# Designing a minibinder for a CopY family regulator

The starting design is a helical minibinder of 92 residues with no reliably predicted way of sitting on its target, a CopY family transcriptional regulator from Candidatus Diapherotrites.

Target sequence, possibly one domain of the protein: MELHKIDFEKKGLNSLVGKLESDIMDSLWEKKKATCREVFDAVDKKNDVAYTTITVTMDRMHSKGLIERKIHKGKGGLIYTYSPKYSRMELSEEVSDKFVSFLKDTFGSSSVAYLRKKLK

Starting design: GEDDFSPEDMAEFQKLLNAQEKLMDAALDYANGGDEERFRAKAEEFKAEYDEIVKENSPDSDVVKMAKAELRNAAFKLRALGFDDFADFLLQ

All structures and outcomes here are computed predictions, and none has been confirmed by experiment. Each round mutates the working design, meaning the best one so far, and is judged against it. Mutated positions always belong to the binder, and target residues are identified as such.

## Round 1: F76Q

For binding to the target, F76Q is predicted to be neutral. Aromatic Phe76 in helix 3 becomes a polar glutamine, but neither version settles on the target, so there are no contacts to compare. The working design keeps Phe76.

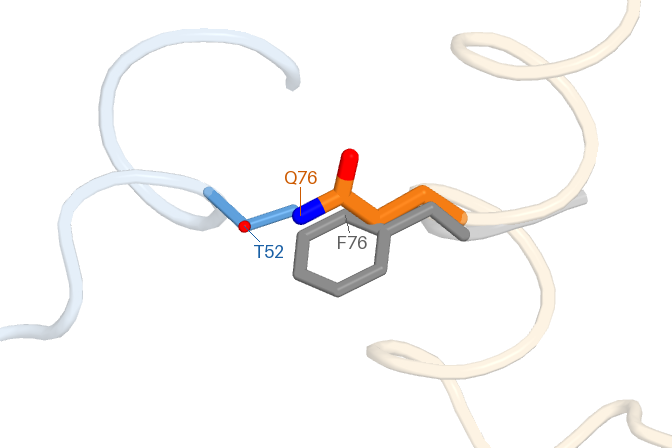
F76Q and target Thr52, with the old side chain in gray, the new one in orange and the target in blue. Dashes in these pictures mark polar contacts in a single prediction; a bond that most other predictions lack is treated as absent in the text.

## Round 2: D3W

From what the model says, D3W likely has little effect on binding. Asp3, in the N-terminal loop, has no dependable placement, whereas the large tryptophan rests against target Lys73, Gly77 and Leu78. These new contacts bring no clear gain, and the mutation is dropped.

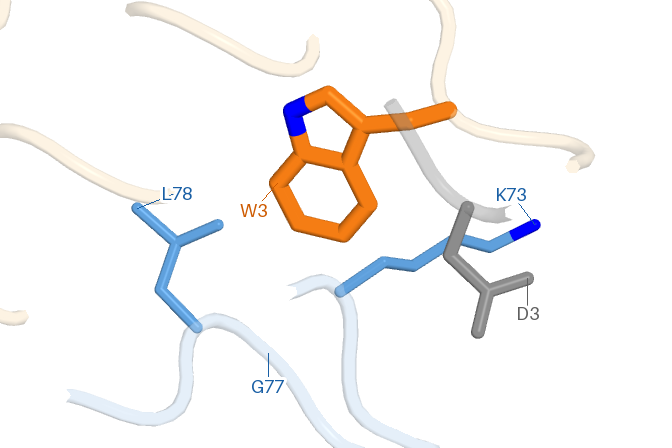
D3W with target Lys73, Gly77 and Leu78, the old binder overlaid on the new pose.

## Round 3: D4E, F5D, L28M and L81V

Once D4E, F5D, L28M and L81V are introduced, the design is expected to become a weaker binder. The loop trades a ring for extra negative charge, while hydrophobic side chains change shape in helices 1 and 3. The pose stays uncertain, so contacts cannot explain the decline. None of the mutations is kept.

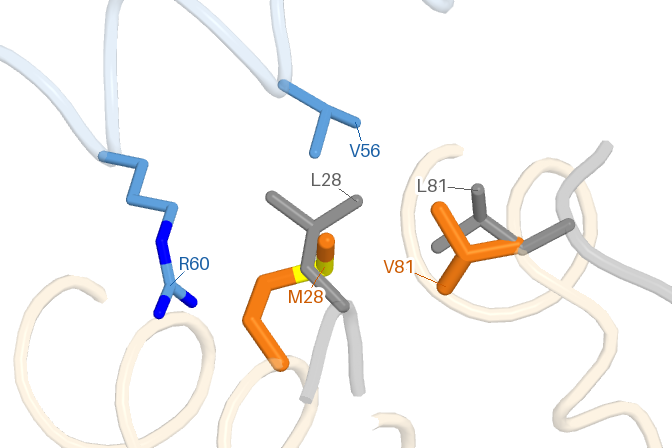
L28M and L81V with target Val56 and Arg60.

## Round 4: F13Y

The F13Y substitution reduces predicted affinity for the target. It adds only a hydroxyl to Phe13 in helix 1, making the ring longer and more polar. Neither version docks convincingly, which leaves the cause open, and the working design is unchanged.

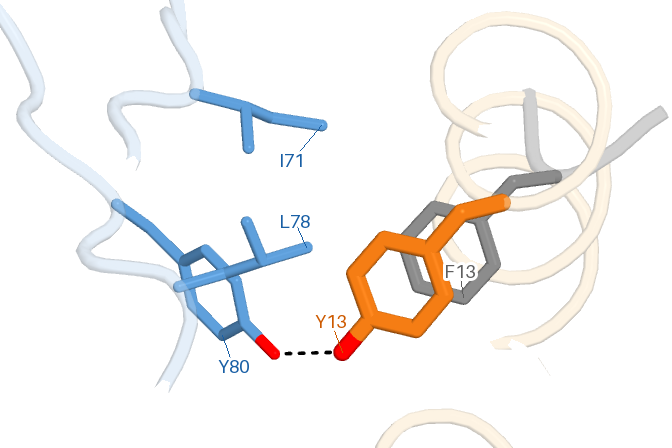
F13Y with target Ile71, Leu78 and Tyr80.

## Round 5: D4E, F5E, E21Q and L81F

For modelled binding, the combination of D4E, F5E, E21Q and L81F is detrimental. The loop grows more acidic, Glu21 in helix 1 loses its charge, and helix 3 gains a ring. With simultaneous changes and no settled pose, we cannot single out a cause. The set is discarded.

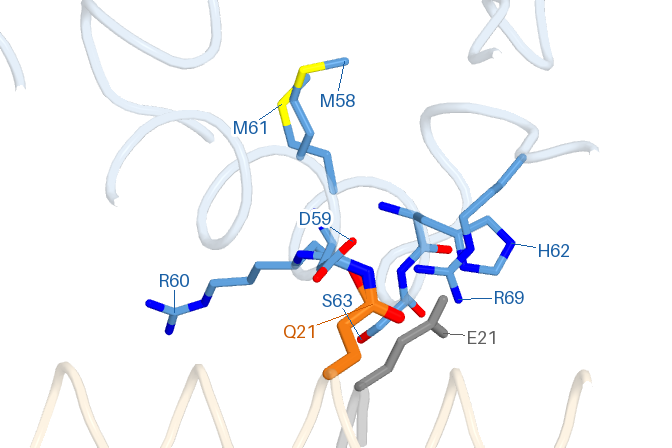
E21Q with target residues Met58 through Ser63 and Arg69.

## Round 6: D3T, F5M, M24I and M66K

According to the model, D3T, F5M, M24I and M66K together likely diminish binding. Besides the loop changes, flexible methionines give way to a branched isoleucine in helix 1 and a positive lysine in helix 3. Again there are no trustworthy contacts to interpret, and the starting design stands.

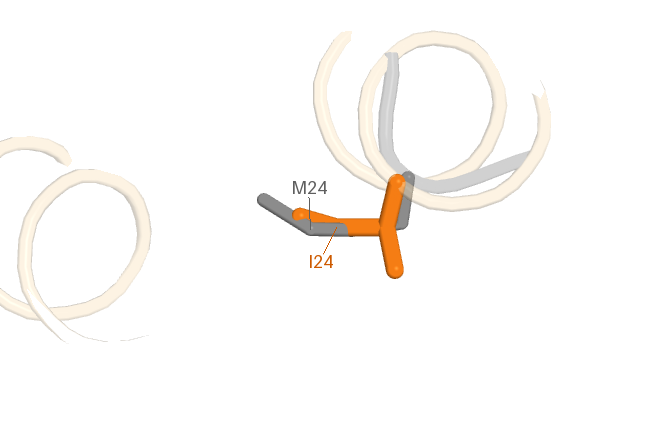
M24I, with the old binder overlaid on the new pose and no target residue near enough to draw.

## Round 7: F13L

Once F13L is introduced, the design becomes a much tighter binder in the prediction. It now takes a defined pose, meeting the target with helix 1, helix 3 and the N-terminal loop.

Leu13 itself makes no consistent contact with the target, so direct interactions do not explain the gain. Since leucine outperforms both phenylalanine and tyrosine, one inference is that a bulky ring here keeps helix 1 from seating. F13L enters the working design.

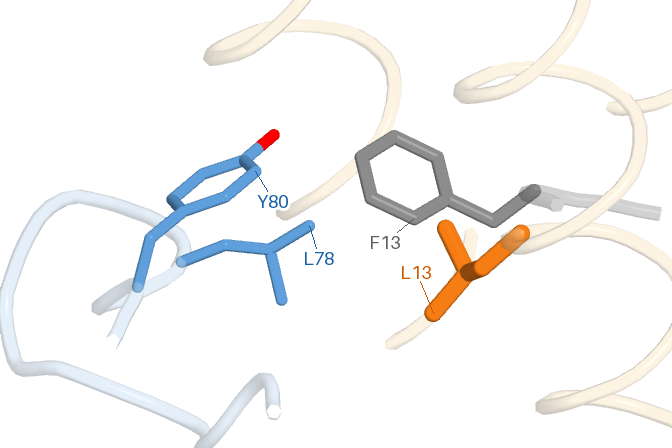
F13L with target Leu78 and Tyr80.

## Round 8: K22D

The K22D substitution is roughly neutral with respect to predicted affinity. It reverses a charge on helix 1, but neither side chain steadily engages the target, which probably explains the tolerance. Lys22 stays.

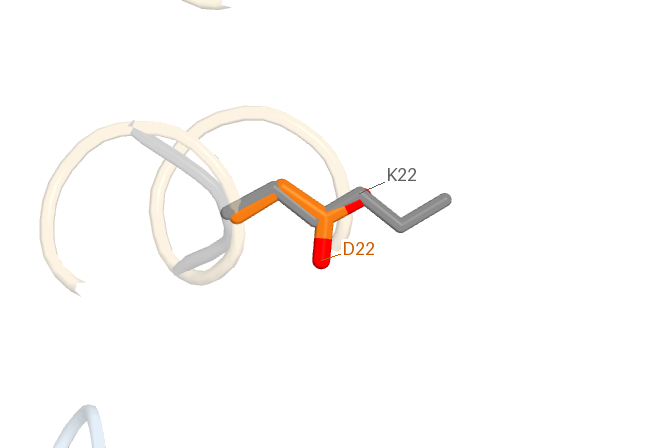
K22D, with no target residue close enough to show.

## Round 9: E2M, F5D, M66F and E70N

For binding to the target, E2M, F5D, M66F and E70N are together predicted to be strongly detrimental. The defined pose disappears.

Beforehand, Glu2 has no regular partner, but Phe5 in the loop and Met66 in helix 3 both lie against target Lys73 and Leu78. Glu70, also in helix 3, touches target Leu78 and hydrogen bonds to target Tyr80. Disturbing so much of one patch plausibly undoes the docking, although no single mutation can be blamed. All are dropped.

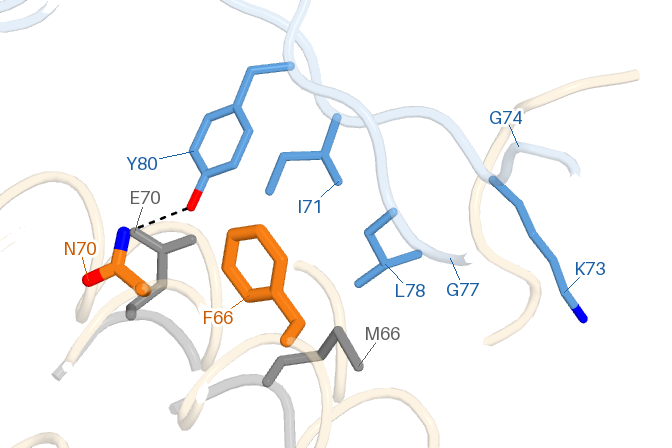
M66F and E70N with target Ile71, Lys73, Gly74, Gly77, Leu78 and Tyr80.

## Round 10: E2D, D4E, Q20R and L28F

The model suggests that E2D, D4E, Q20R and L28F jointly diminish binding. In the loop, Asp4 hydrogen bonds with target Lys73, whereas Glu4 only grazes it, though Asp2 picks up a backbone hydrogen bond there.

In helix 1, Gln20 hardly reaches target Tyr80. Arg20 hydrogen bonds to it and forms a salt bridge with target Asp59, but also brings its positive charge close to target Arg69. Phe28 keeps the leucine's contact with target Arg60 and loses the one with target Val56. Repulsion and lost contacts may outweigh the new bonds, and the set is not kept.

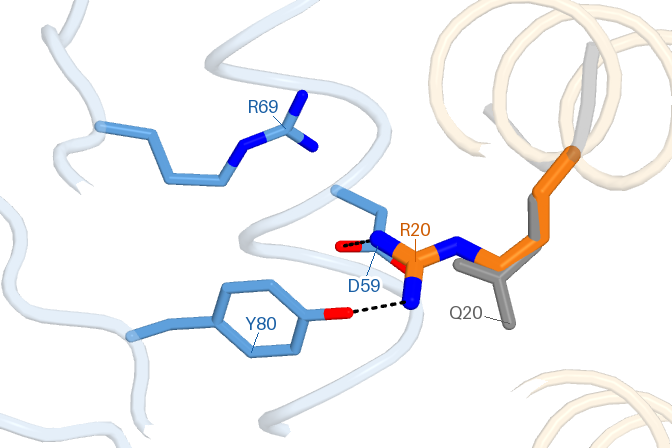
Q20R with target Asp59, Arg69 and Tyr80.

## Round 11: G1L, E2G, D4E and M66N

With G1L, E2G, D4E and M66N in place, the design is modelled as a weaker binder. Position 1 loses a faint contact with target Ile71, position 2 remains unengaged, and Glu4 again gives up the hydrogen bonding to target Lys73.

Where Met66 spans target Lys73, Gly77 and Leu78, the shorter Asn66 reaches only the leucine. Binder Met10 also leaves target Ile71. A looser fit along the target's strands is a reasonable reading, and the working design stays as it is.

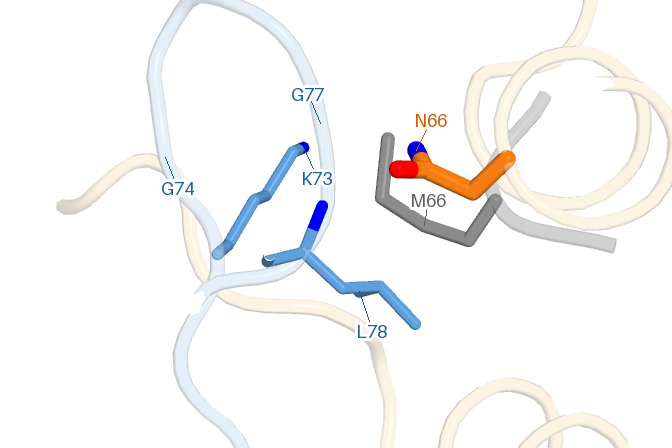
M66N with target Lys73, Gly74, Gly77 and Leu78.

## Round 12: M66V

The M66V substitution reduces computed affinity. Valine still touches target Gly77 and Leu78 but no longer reaches target Lys73. The binder's loop suffers too: Asp4 loses its hydrogen bonding to that lysine, and Phe5 comes off target Leu78.

Hydrophobic character alone appears insufficient at position 66, and engaging target Lys73 may matter more. Met66 is retained.

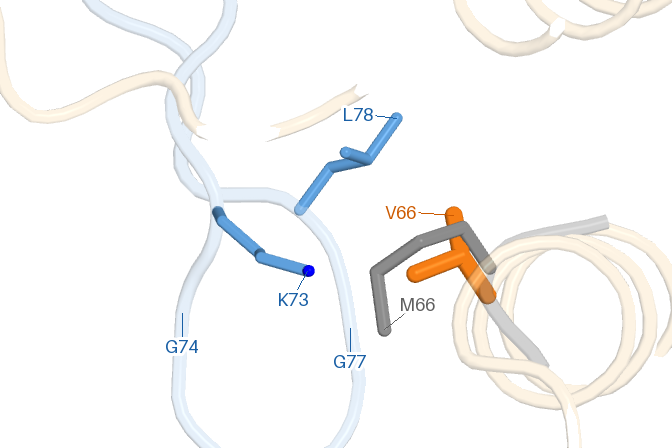
M66V with target Lys73, Gly74, Gly77 and Leu78.

## Round 13: F5D, E21Y, E70M and K77R

For predicted binding, the set F5D, E21Y, E70M and K77R is highly detrimental. The binder no longer finds a reliable placement.

Every replaced residue has an interface role. Phe5 lies on target Lys73 and Leu78, and Glu70 hydrogen bonds to target Tyr80. Glu21 hydrogen bonds to target His62 and pairs with target Arg69, while Lys77 pairs with target Asp59. This round cannot separate their contributions, and nothing is carried forward.

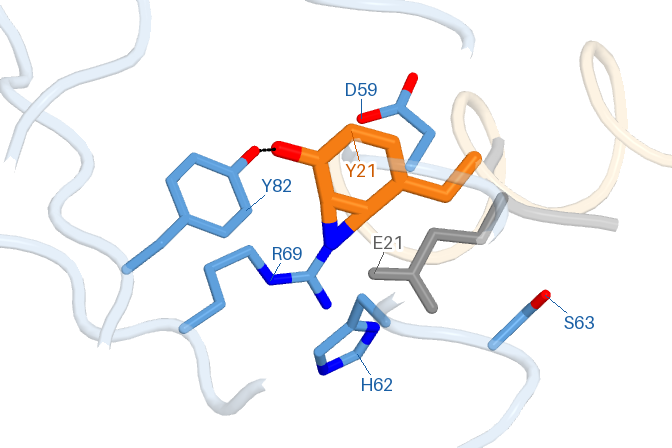
E21Y with target Asp59, His62, Ser63, Arg69 and Tyr82.

## Round 14: E21S

From what the model says, E21S likely enhances binding greatly. Serine gives up the salt bridge to target Arg69 but hydrogen bonds to both that arginine and target His62. It stays against target Ser63 and now also touches target Asp59.

Other parts of helix 1 join in: Leu17, through a backbone hydrogen bond, and Asn18 now bond with target Arg69, and Met24 meets target Asp59. The small, neutral serine probably lets the helix approach more closely. Although binder Asp4 loses its hold on target Lys73, E21S joins F13L in the working design.

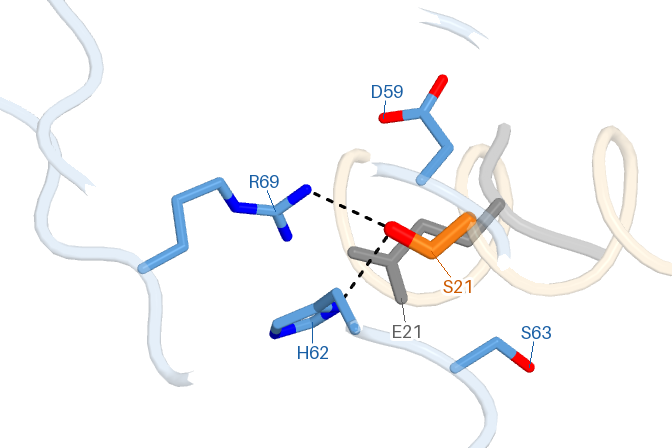
E21S with target Asp59, His62, Ser63 and Arg69.

## Round 15: L17A, N32E, D62E and M66D

Once L17A, N32E, D62E and M66D are introduced, the design is predicted to bind more tightly. In helix 1, Ala17 keeps the backbone hydrogen bond to target Arg69 but sheds the leucine's contacts with target Ile71 and Tyr80. Glu32 forms a salt bridge with target Arg60, where Asn32 has no stable partner.

In helix 3, Glu62 preserves the salt bridge to target Lys73, though it no longer packs there. Asp66 loses target Gly77, stays against target Lys73 and Leu78, and adds a salt bridge to the lysine. Elsewhere, binder Asp3, Leu13 and Asp25 gain contacts with target Lys73, Leu78 and Ser63, respectively.

Better charge matching is a plausible explanation, but the credit belongs to the set. All four mutations are carried forward.

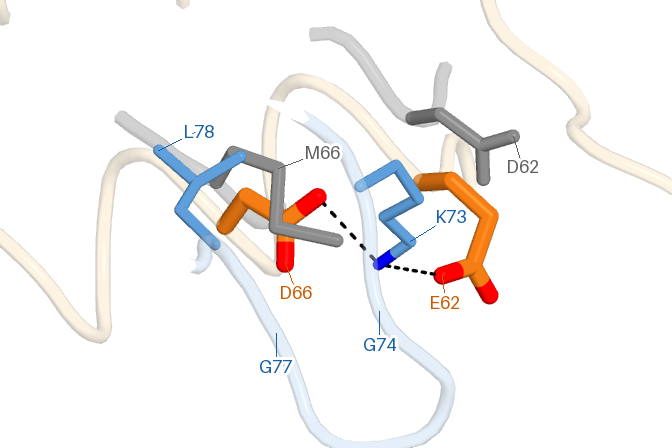
M66D and D62E with target Lys73, Gly74, Gly77 and Leu78.

## Round 16: S21Y

The S21Y substitution sharply reduces predicted affinity. Tyrosine presses against target Asp59, His62, Ser63 and Arg69 without making serine's hydrogen bonds. Binder Leu28 gains a backbone hydrogen bond to target Arg60, but binder Asp3, Asp25 and Asp66 lose packing on target Lys73, Arg60 and Leu78, respectively. Such scattered changes suggest that the ring displaces the binder. Ser21 stays.

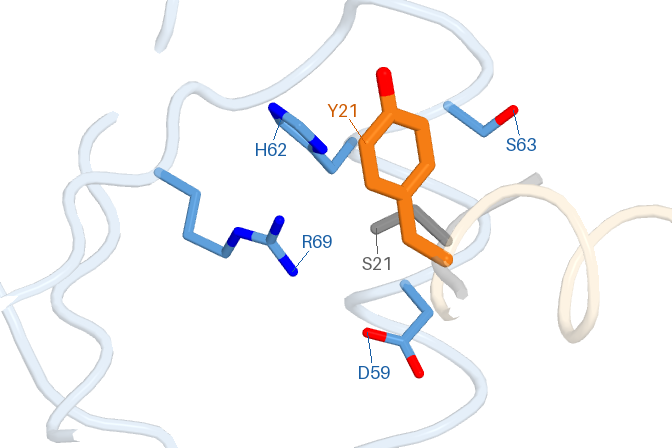
S21Y with target Asp59, His62, Ser63 and Arg69.

## Round 17: S21D

For binding to the target, S21D is computed to be detrimental. Aspartate keeps the hydrogen bond to target His62 and forms a salt bridge with target Arg69, yet it places negative charge beside target Asp59. Binder Ala17 loses its backbone bond to the arginine, and binder Asp25 leaves target Ser63. The salt bridge apparently cannot repay these costs, and the mutation is dropped.

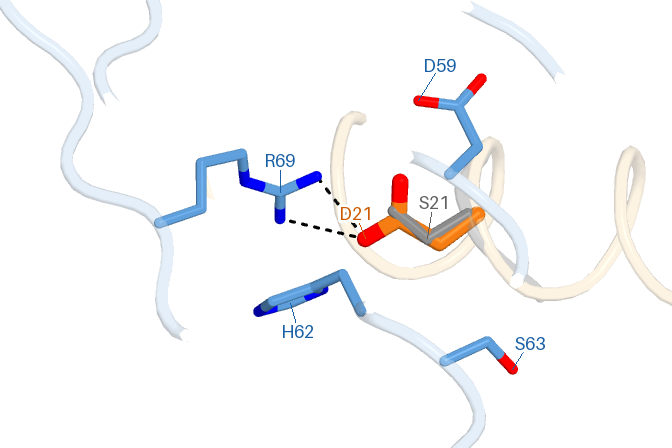
S21D with target Asp59, His62, Ser63 and Arg69.

## Round 18: K77R

By the model's account, K77R likely diminishes binding severely. Lys77 in helix 3 lies on target Val56 and forms a salt bridge with target Asp59. Arginine retains both interactions, touches target Thr52 and hydrogen bonds to target Thr55, so its own contacts do not explain the result.

Elsewhere, binder Asp3 and Ser21 lose packing on target Lys73 and His62, respectively. Perhaps the broader guanidinium group nudges the interface out of alignment. The working design keeps Lys77.

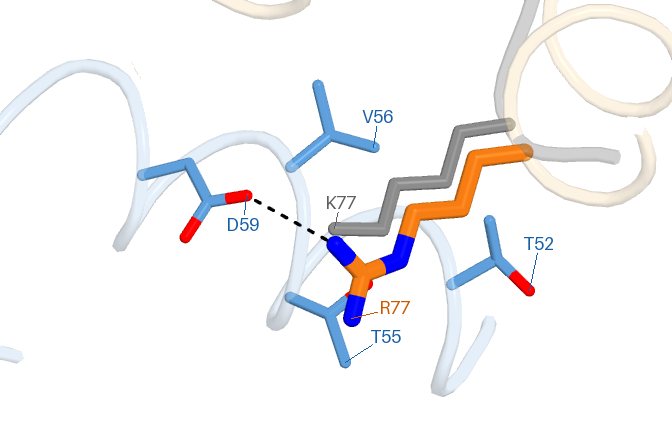
K77R with target Thr52, Thr55, Val56 and Asp59.

## Round 19: S21L

Once S21L is introduced, the design is expected to be a much weaker binder. Leucine touches target Asp59 and His62 but loses target Ser63, and its side chain cannot hydrogen bond. Binder Glu70 gains packing on target Tyr80, while binder Asp3 leaves target Lys73, Met24 leaves target Val56, and Asp25 loses its salt bridge to target Lys64. Leucine seems too large and too nonpolar for this site, and serine is retained.

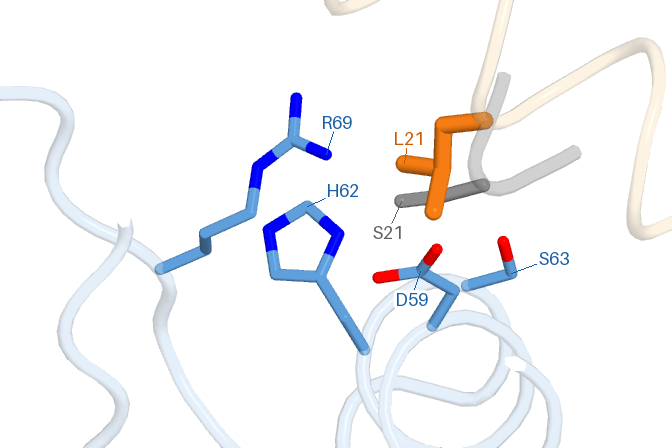
S21L with target Asp59, His62, Ser63 and Arg69.

## The final design

The best design is the one from round 15, carrying F13L, L17A, E21S, N32E, D62E and M66D. It is predicted to bind far better than the starting design, and its interface is modelled with confidence.

Final sequence: GEDDFSPEDMAELQKLANAQSKLMDAALDYAEGGDEERFRAKAEEFKAEYDEIVKENSPDSEVVKDAKAELRNAAFKLRALGFDDFADFLLQ

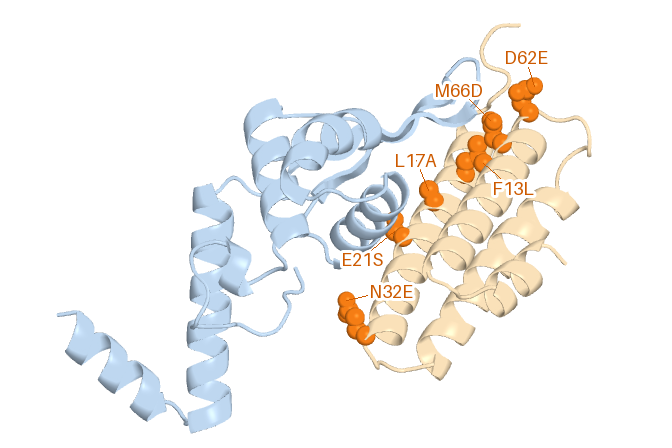
The final complex, with the target in pale blue, the binder in pale orange and side chains that differ from the start as orange spheres.

## What this target wants from a binder

The predictions favor modest side chains at two positions on helix 1. Position 21 does best with a small, uncharged hydrogen bonder, serine, among target Asp59, His62, Ser63 and Arg69. Position 13 prefers leucine to the aromatic residues tried. Single mutations support both preferences.

Around them, the favored design matches the target's charges. Binder Asp25, Asp29 and Glu32 pair with target Arg60, binder Glu62 and Asp66 with target Lys73, and binder Lys77 with target Asp59. Binder Ala17 and Asn18 hydrogen bond to target Arg69, and binder Glu70 to target Tyr80. Nonpolar packing comes from the binder's Phe5, Met10 and Leu13 on the target's strands, and its Met24, Leu28 and Phe76 on the helical surface. Most of these roles are read from contacts and are not tested individually.

The predictions argue against bulk or negative charge at position 21, arginine at 77, and a side chain at 66 that lets go of target Lys73. They also caution against adding a salt bridge next to a like charge, a particular risk where target Asp59 and Arg69 lie close together.